# Editing a helical minibinder against a DinB family protein

The surface covered by this binder is formed by helices from the two ends of the target chain, a DinB family protein from a Rhodothermaceae bacterium. It mixes charged and polar side chains with leucines, alanines and tyrosines. The binder is a 70-residue miniprotein with two helices.

Target sequence: MSELERRRGELLDQLNYLLDEIASLRSITSRLHEAQITNTERGPSVKQCYGSIIMRDRNEILPALEKLYRGKRSRAAKEVDWNRRPMEEILTEVEAARQSVIAAAGRLKPQDWTQEVADGMDVYQLLLRASHADADTLREVAQKLYRSHS

Starting binder: MEEEEEEFIHIIIEELIDILEKFDEFLEEIEENDDDDDDDDDERERFFIFLKDIFRIAYRLLIRLLIKII

Predicted complex (target, then binder):
């Protein structure tokens, strides 16, 4: 396996970790109070954090990847009040959004990964930025859950 | 759960959160300073990927600890 193929596989694994992290959170959702997961004090709520991942995957990443093999898709940005959505629905939606991104990336040929798709970034750089943003968002979730418990 | 064990878990969670926050700030600092470098350095990118893997492992540990006290 070439070095480039290994690096791309490692990046896709990083994006897949979100699914494991969601599964872990699902294991405790029955113990979370609505006030804990909608609290916007000192930053976005837990629901809003996962909402931001959904919006980035659906509105930025997936269209950029699909442009490479089926042309540009128009996607209307829709404002969503994530705090009004059930947490289980949000978790299901973020899983679906990430699975779509990974499936779309899996359809790409090796040469597609170096094609510019957004703001001077190629596919690899776009997905690397998404992996970094996941980490920041999940750190915020952990902080919110911990603060509201203590 | 024993009160002493729960207090120990709280201490660990607080240290992990603090470490992750400081490390993330460190990575942001490195990325900002890298703006002067147009080199396509594959080794530097692999280092960032490796560090983010460590962050994800630490996050999963955090969630497991939170499960014990929630």

All structures and outcomes here come from computation, so "better" and "worse" reflect a predicted interface, never a measured affinity. Each variant is built on the best design so far, the incumbent, and compared with it. The starting design is the first incumbent, and the model cannot place it on the target with any certainty.

## I67A/I69V

Two isoleucines near the end of the binder's second helix become smaller, and neither has known contacts to begin with. Predicted affinity is essentially unchanged. The placement remains uncertain, so this says little about what either position needs. Neither edit is kept.

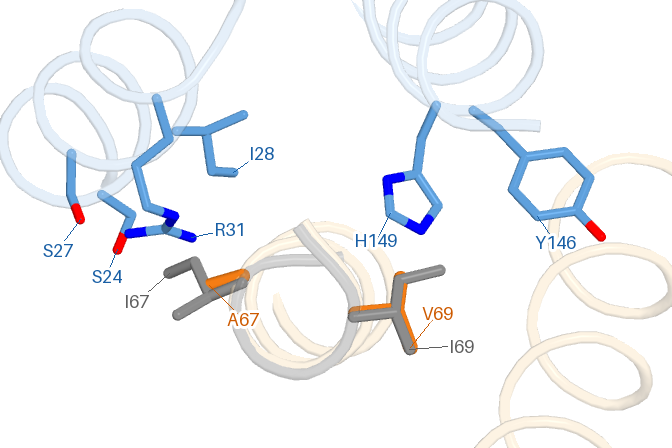
I67A/I69V near target S24, S27, I28, R31, Y146 and H149, with old side chains in gray, new ones in orange and target residues in blue. Each close-up shows one of several predicted models, with close polar atoms joined by dashes; a bond that most other predictions lack is treated as absent in the text.

## I69L

Binder I69, with no assignable partner, is swapped for its isomer leucine. Computed binding stays about level. Moving a branch point in this side chain does not settle the binder onto the target, and the incumbent stays.

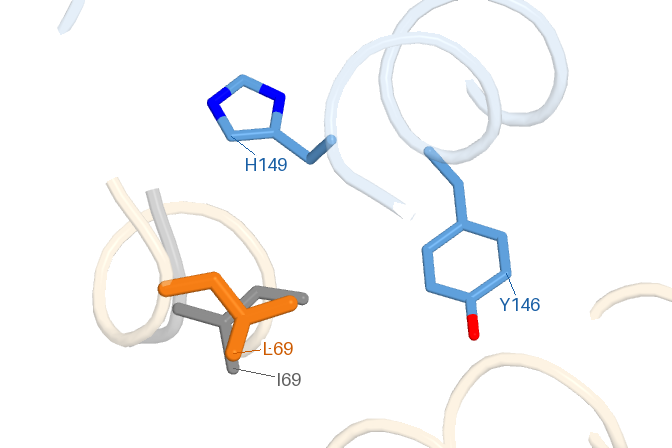
I69L shown with target Y146 and H149.

## E21L

This edit replaces a glutamate in the binder's first helix, whose contacts are also unknown, with a nonpolar residue. It is predicted to be harmless but no help. The binding mode is still unresolved, and the edit is dropped.

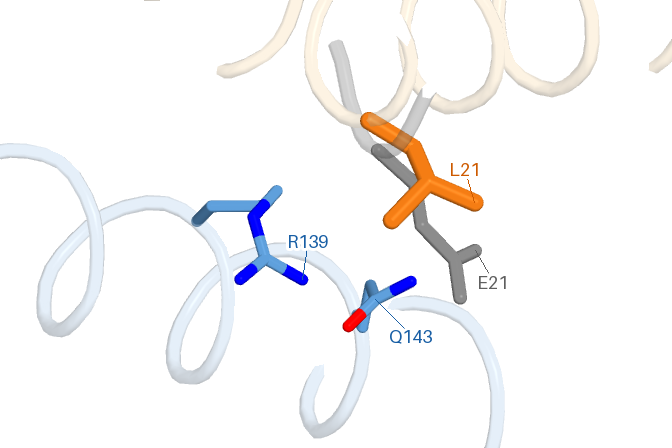
Binder edit E21L beside target R139 and Q143.

## E14M

Another first-helix glutamate without established contacts becomes a flexible, uncharged methionine. The variant is predicted to bind worse. Neither structure is reliable enough to explain why, and E14 is retained.

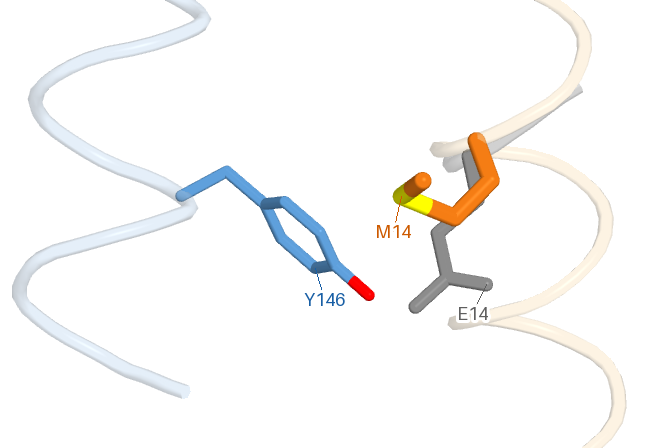
E14M with target Y146.

## H10Y

Binder H10, likewise without a known partner, takes on the larger ring of tyrosine. Predicted affinity is lower. There is again no trustworthy complex from which to read a cause, so the histidine stays.

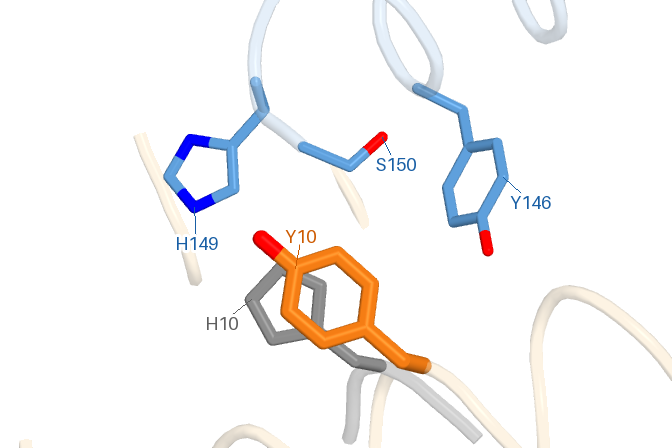
H10Y near target Y146, H149 and S150.

## Y59F

This edit removes the hydroxyl from binder Y59, a second-helix residue whose contacts cannot yet be assigned. Computed binding goes up, and the variant becomes the incumbent.

The model now finds a credible position for the binder, with F59 resting against target L138. Burying a hydroxyl is costly unless it finds a hydrogen-bond partner, so a plain phenyl ring probably suits this nonpolar spot better.

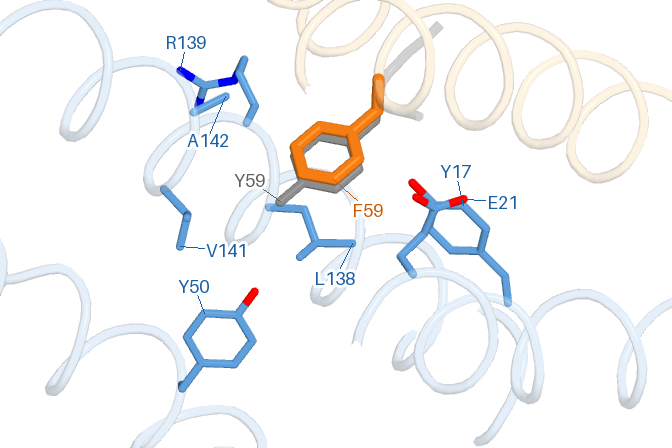
Y59F among target Y17, E21, Y50, L138, R139, V141 and A142.

## I49S

Binder I49 lies against target E10 and is replaced by a small, polar serine. Predicted affinity hardly moves. S49 only grazes E10, and a salt bridge between binder D42 and target R7 disappears. Both contacts seem dispensable, but with nothing gained, I49 stays.

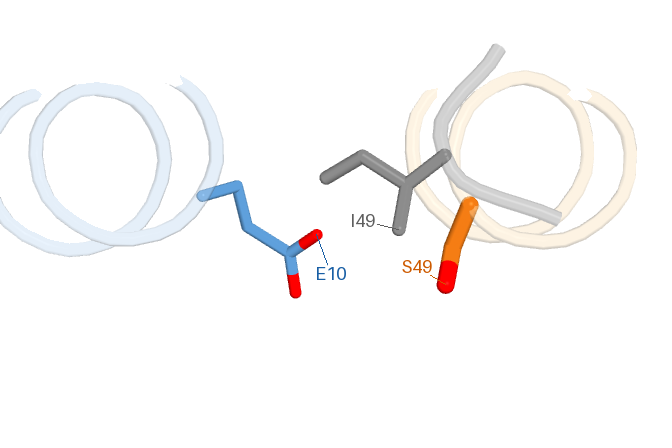
I49S beside target E10, with the old binder laid onto the new pose.

## H10R/E21K

In the incumbent, binder H10 hydrogen-bonds to target Y146, and binder E21 sits against target R139. Making both positively charged is predicted to be harmful, and the pair is discarded.

The binder no longer has a dependable placement. Arginine may fail to reproduce the histidine's hydrogen bond, or lysine may be repelled by R139. The edits come together, so neither can be singled out, although tyrosine was also a poor substitute for H10.

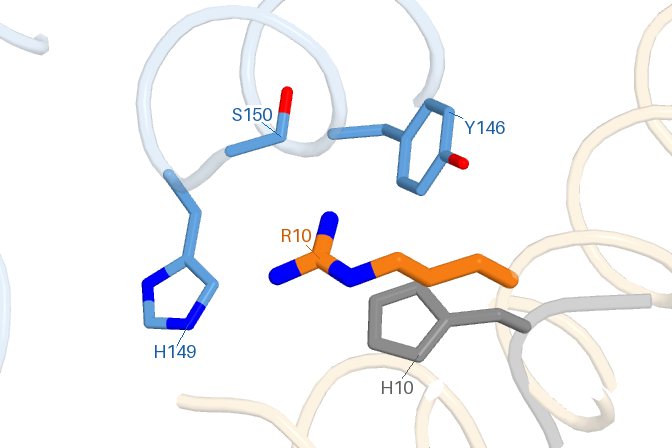
The H10R edit with target Y146, H149 and S150.

## I13W

Binder I13, which touches target Y146, becomes tryptophan. This variant is predicted to bind much worse and is set aside. The model loses its hold on the binding mode. A plausible reason is that the bulky indole cannot fit where isoleucine does and pushes the first helix away.

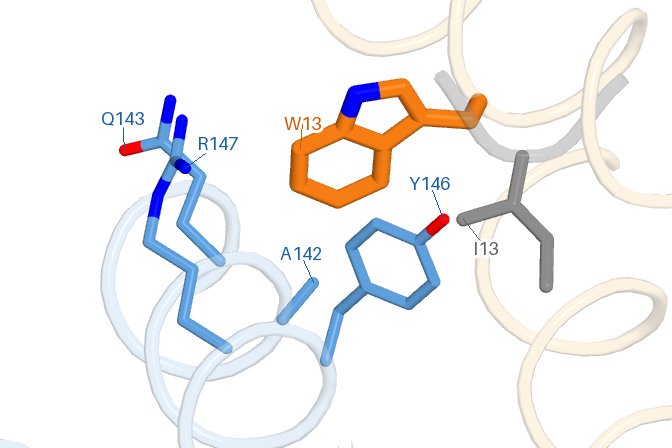
I13W near target A142, Q143, Y146 and R147, with the variant laid onto the earlier design's pose.

## I63Q

Binder I63 nestles against target L25 and I28, and the edit puts glutamine there. Computed binding goes down sharply, leaving the placement uncertain. Those two target side chains offer an amide no hydrogen bonds, so glutamine probably pays for leaving water while giving up good hydrophobic contact. I63 is retained.

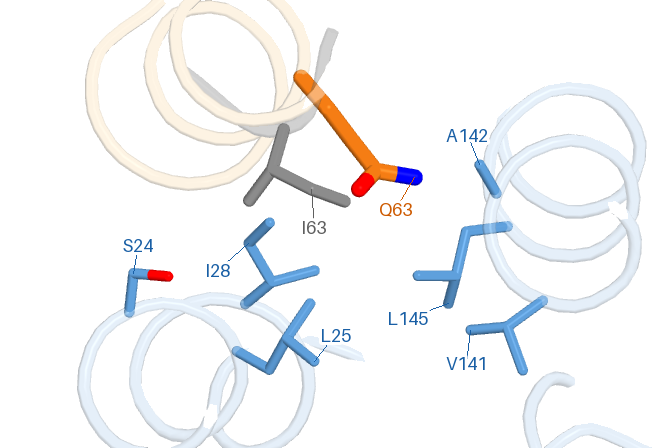
I63Q among target S24, L25, I28, V141, A142 and L145, with the variant laid onto the earlier design's pose.

## L66R

Binder L66 leans on target Y146 and is changed to arginine. Predicted affinity is far lower, so the incumbent stands. No reliable complex emerges. Arginine can pair well with an exposed aromatic ring, but here it probably forces a long, charged side chain into a space suited to a compact, nonpolar one.

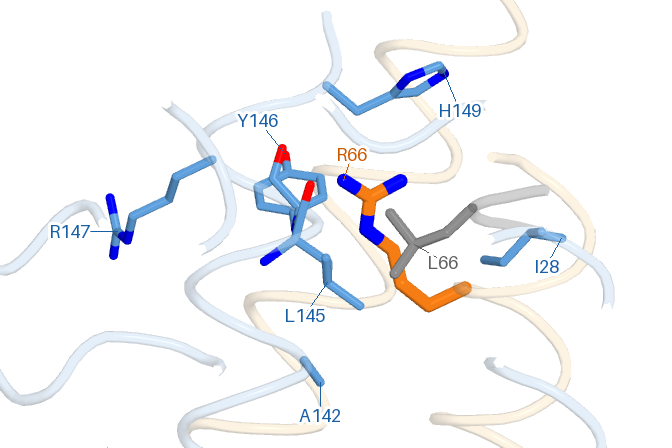
L66R with target I28, A142, L145, Y146, R147 and H149.

## K52L/D53N

Binder K52 contacts target Q14 and H132, while its neighbor D53 just brushes Q14. Both lose their charge. The variant is predicted to bind much better and takes over as incumbent.

L52 sits against target Q14 and S131, and N53 hydrogen-bonds to Q14. The binder's first helix also adjusts: E6 and I9 reach target Y146, E14 loses it, and I13 moves from Y146 to Q143. Leucine may be easier to bury than lysine, and the hydrogen bond may help, but this variant alone cannot divide the credit.

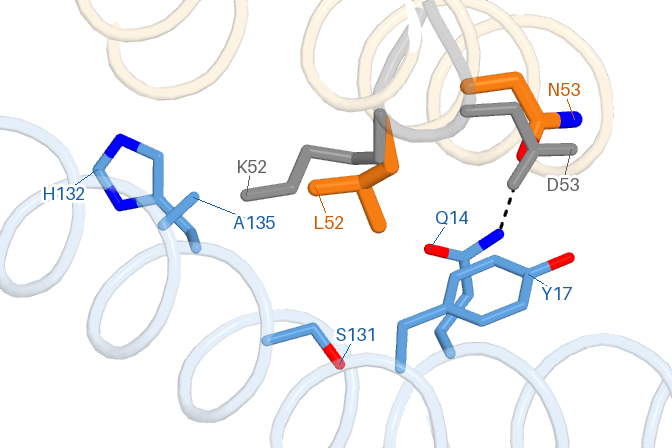
K52L/D53N with target Q14, Y17, S131, H132 and A135.

## N53D

Binder N53, hydrogen-bonded to target Q14, reverts to aspartate while L52 stays. Computed binding is about the same, and the incumbent keeps N53.

Aspartate also hydrogen-bonds to Q14, and the first helix returns to its earlier contacts with Y146. This reversion isolates K52L as the main source of the previous gain. Position 52 apparently favors a hydrophobic residue, whereas position 53 accepts either an acid or an amide.

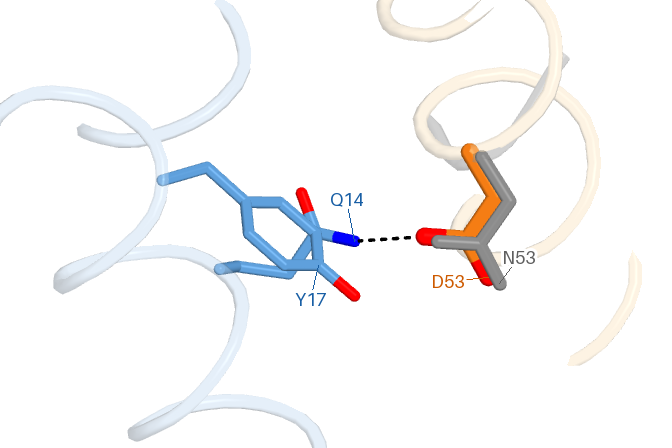
N53D beside target Q14 and Y17.

## R56H

Binder R56 lies along target Y17 and forms a salt bridge with target E21. Replacing it with histidine is predicted to be helpful, and the edit is carried forward.

H56 keeps the Y17 contact and both touches and hydrogen-bonds to target E21. A compact ring may fill this site with less loss of flexibility than arginine, offsetting the missing salt bridge. Binder I13 and E14 also return to target Y146 as E6 and I9 leave it, but that shift made no apparent difference in N53D.

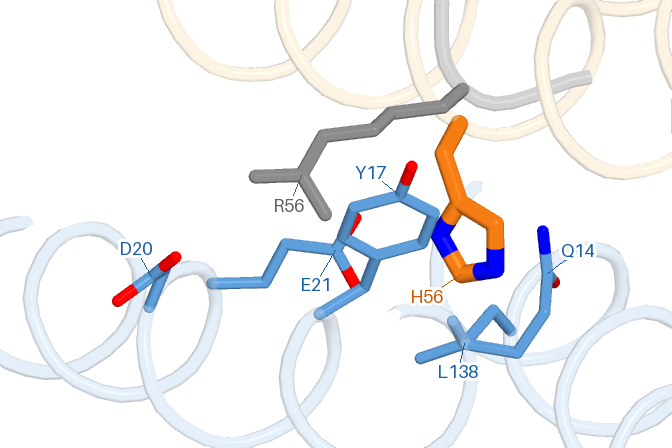
R56H with target Q14, Y17, D20, E21 and L138.

## I17F

Binder I17 touches target Y146 and is enlarged to phenylalanine. Predicted affinity is higher, making this the new incumbent.

F17 spans target A142, Q143 and Y146, and that broader coverage probably explains the gain. Elsewhere, binder L20, F59 and I63 pick up target R139, L25 and E21, respectively. Binder E21 loses its contacts with target R139 and Q143, and binder D24 sits less snugly against R139. Unlike tryptophan one turn away at position 13, this ring seems to have room.

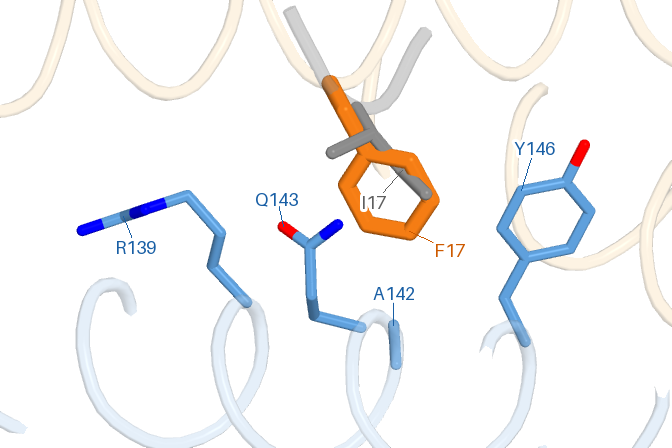
I17F with target R139, A142, Q143 and Y146.

## I69K

The side chain of binder I69 rests on target Y146, and its backbone hydrogen-bonds to target H149. With lysine there, computed binding goes down steeply, and the edit is dropped.

K69 touches H149 but makes neither original interaction. Binder F17 slides from target A142 and Y146 toward R139, and binder D24 loses its salt bridge to R139. New contacts from binder I9 and L20 apparently do not compensate. A nonpolar residue at 69 probably helps seat this end of the interface. The earlier valine and leucine swaps fit that idea, though they were made on a design with no settled position.

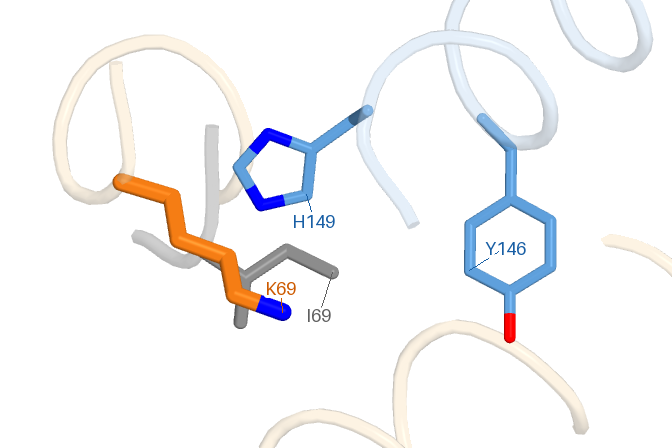
I69K beside target Y146 and H149.

## F55H

Binder F55 covers target A135 and R139 and becomes the smaller, more polar histidine. The edit is predicted to be roughly neutral and is not adopted.

H55 keeps A135 but loses R139, which binder D24 now lies against. Binder H56 and R60 also fit less closely around target E21. The full phenyl ring appears to be optional here.

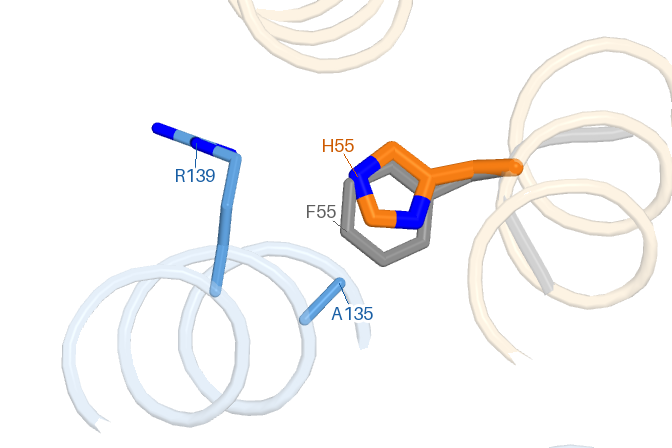
F55H with target A135 and R139.

## F48L

Binder F48, in contact with target L128 and H132, is trimmed to leucine. Predicted affinity is about equal, so F48 stays.

L48 reaches only L128. Binder E45 gains a hydrogen bond to target Q125, while like charges draw close in two places: binder E28 with target D136, and binder R46 with target R7. These changes may cancel, or simply matter little.

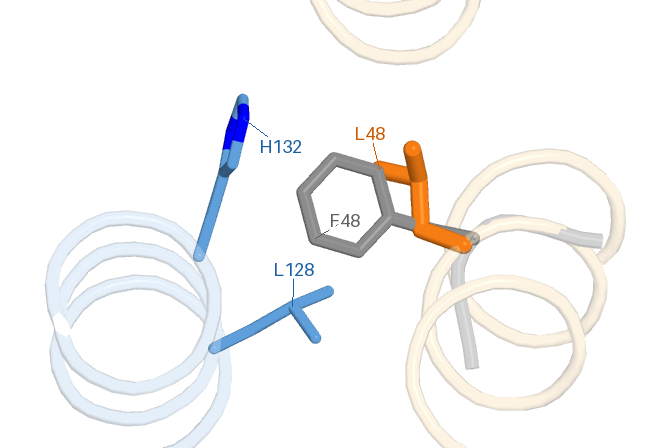
F48L with target L128 and H132.

## What this target wants from a binder

The best design carries I17F/K52L/D53N/R56H/Y59F. It is predicted to bind far better than the start, with a confidently modelled interface.

Final binder: MEEEEEEFIHIIIEELFDILEKFDEFLEEIEENDDDDDDDDDERERFFIFLLNIFHIAFRLLIRLLIKII

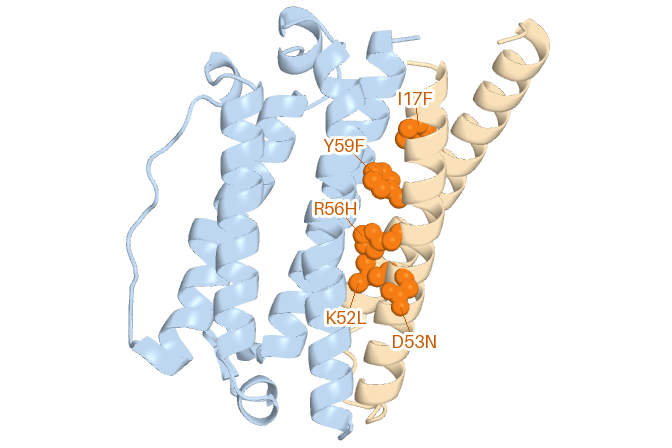
The whole final complex, with the target in pale blue, the binder in pale orange and side chains that differ from the start as orange spheres.

The predictions favor a nonpolar stripe along the binder's second helix. F59 meets target L25, L138 and A142, I63 meets L25, and L66 and I69 meet Y146. Further back along that helix, they prefer leucine to lysine at 52, against target Q14 and S131, and histidine to arginine at 56, against target Y17 and E21.

On the first helix, they favor side chains that fit around target Y146: a hydrogen-bonding histidine at 10, a modestly sized isoleucine at 13 and a phenylalanine at 17. Binder positions 48, 49, 53 and 55 look more forgiving, each tolerating the alternative tried.

The changes to avoid, by these predictions, are a hydroxyl on the ring at 59, a polar amide at 63, a positive charge at 66 or 69, tryptophan at 13, and positive charges at 10 and 21 together. H10Y and E14M are also disfavored, though without a structural explanation.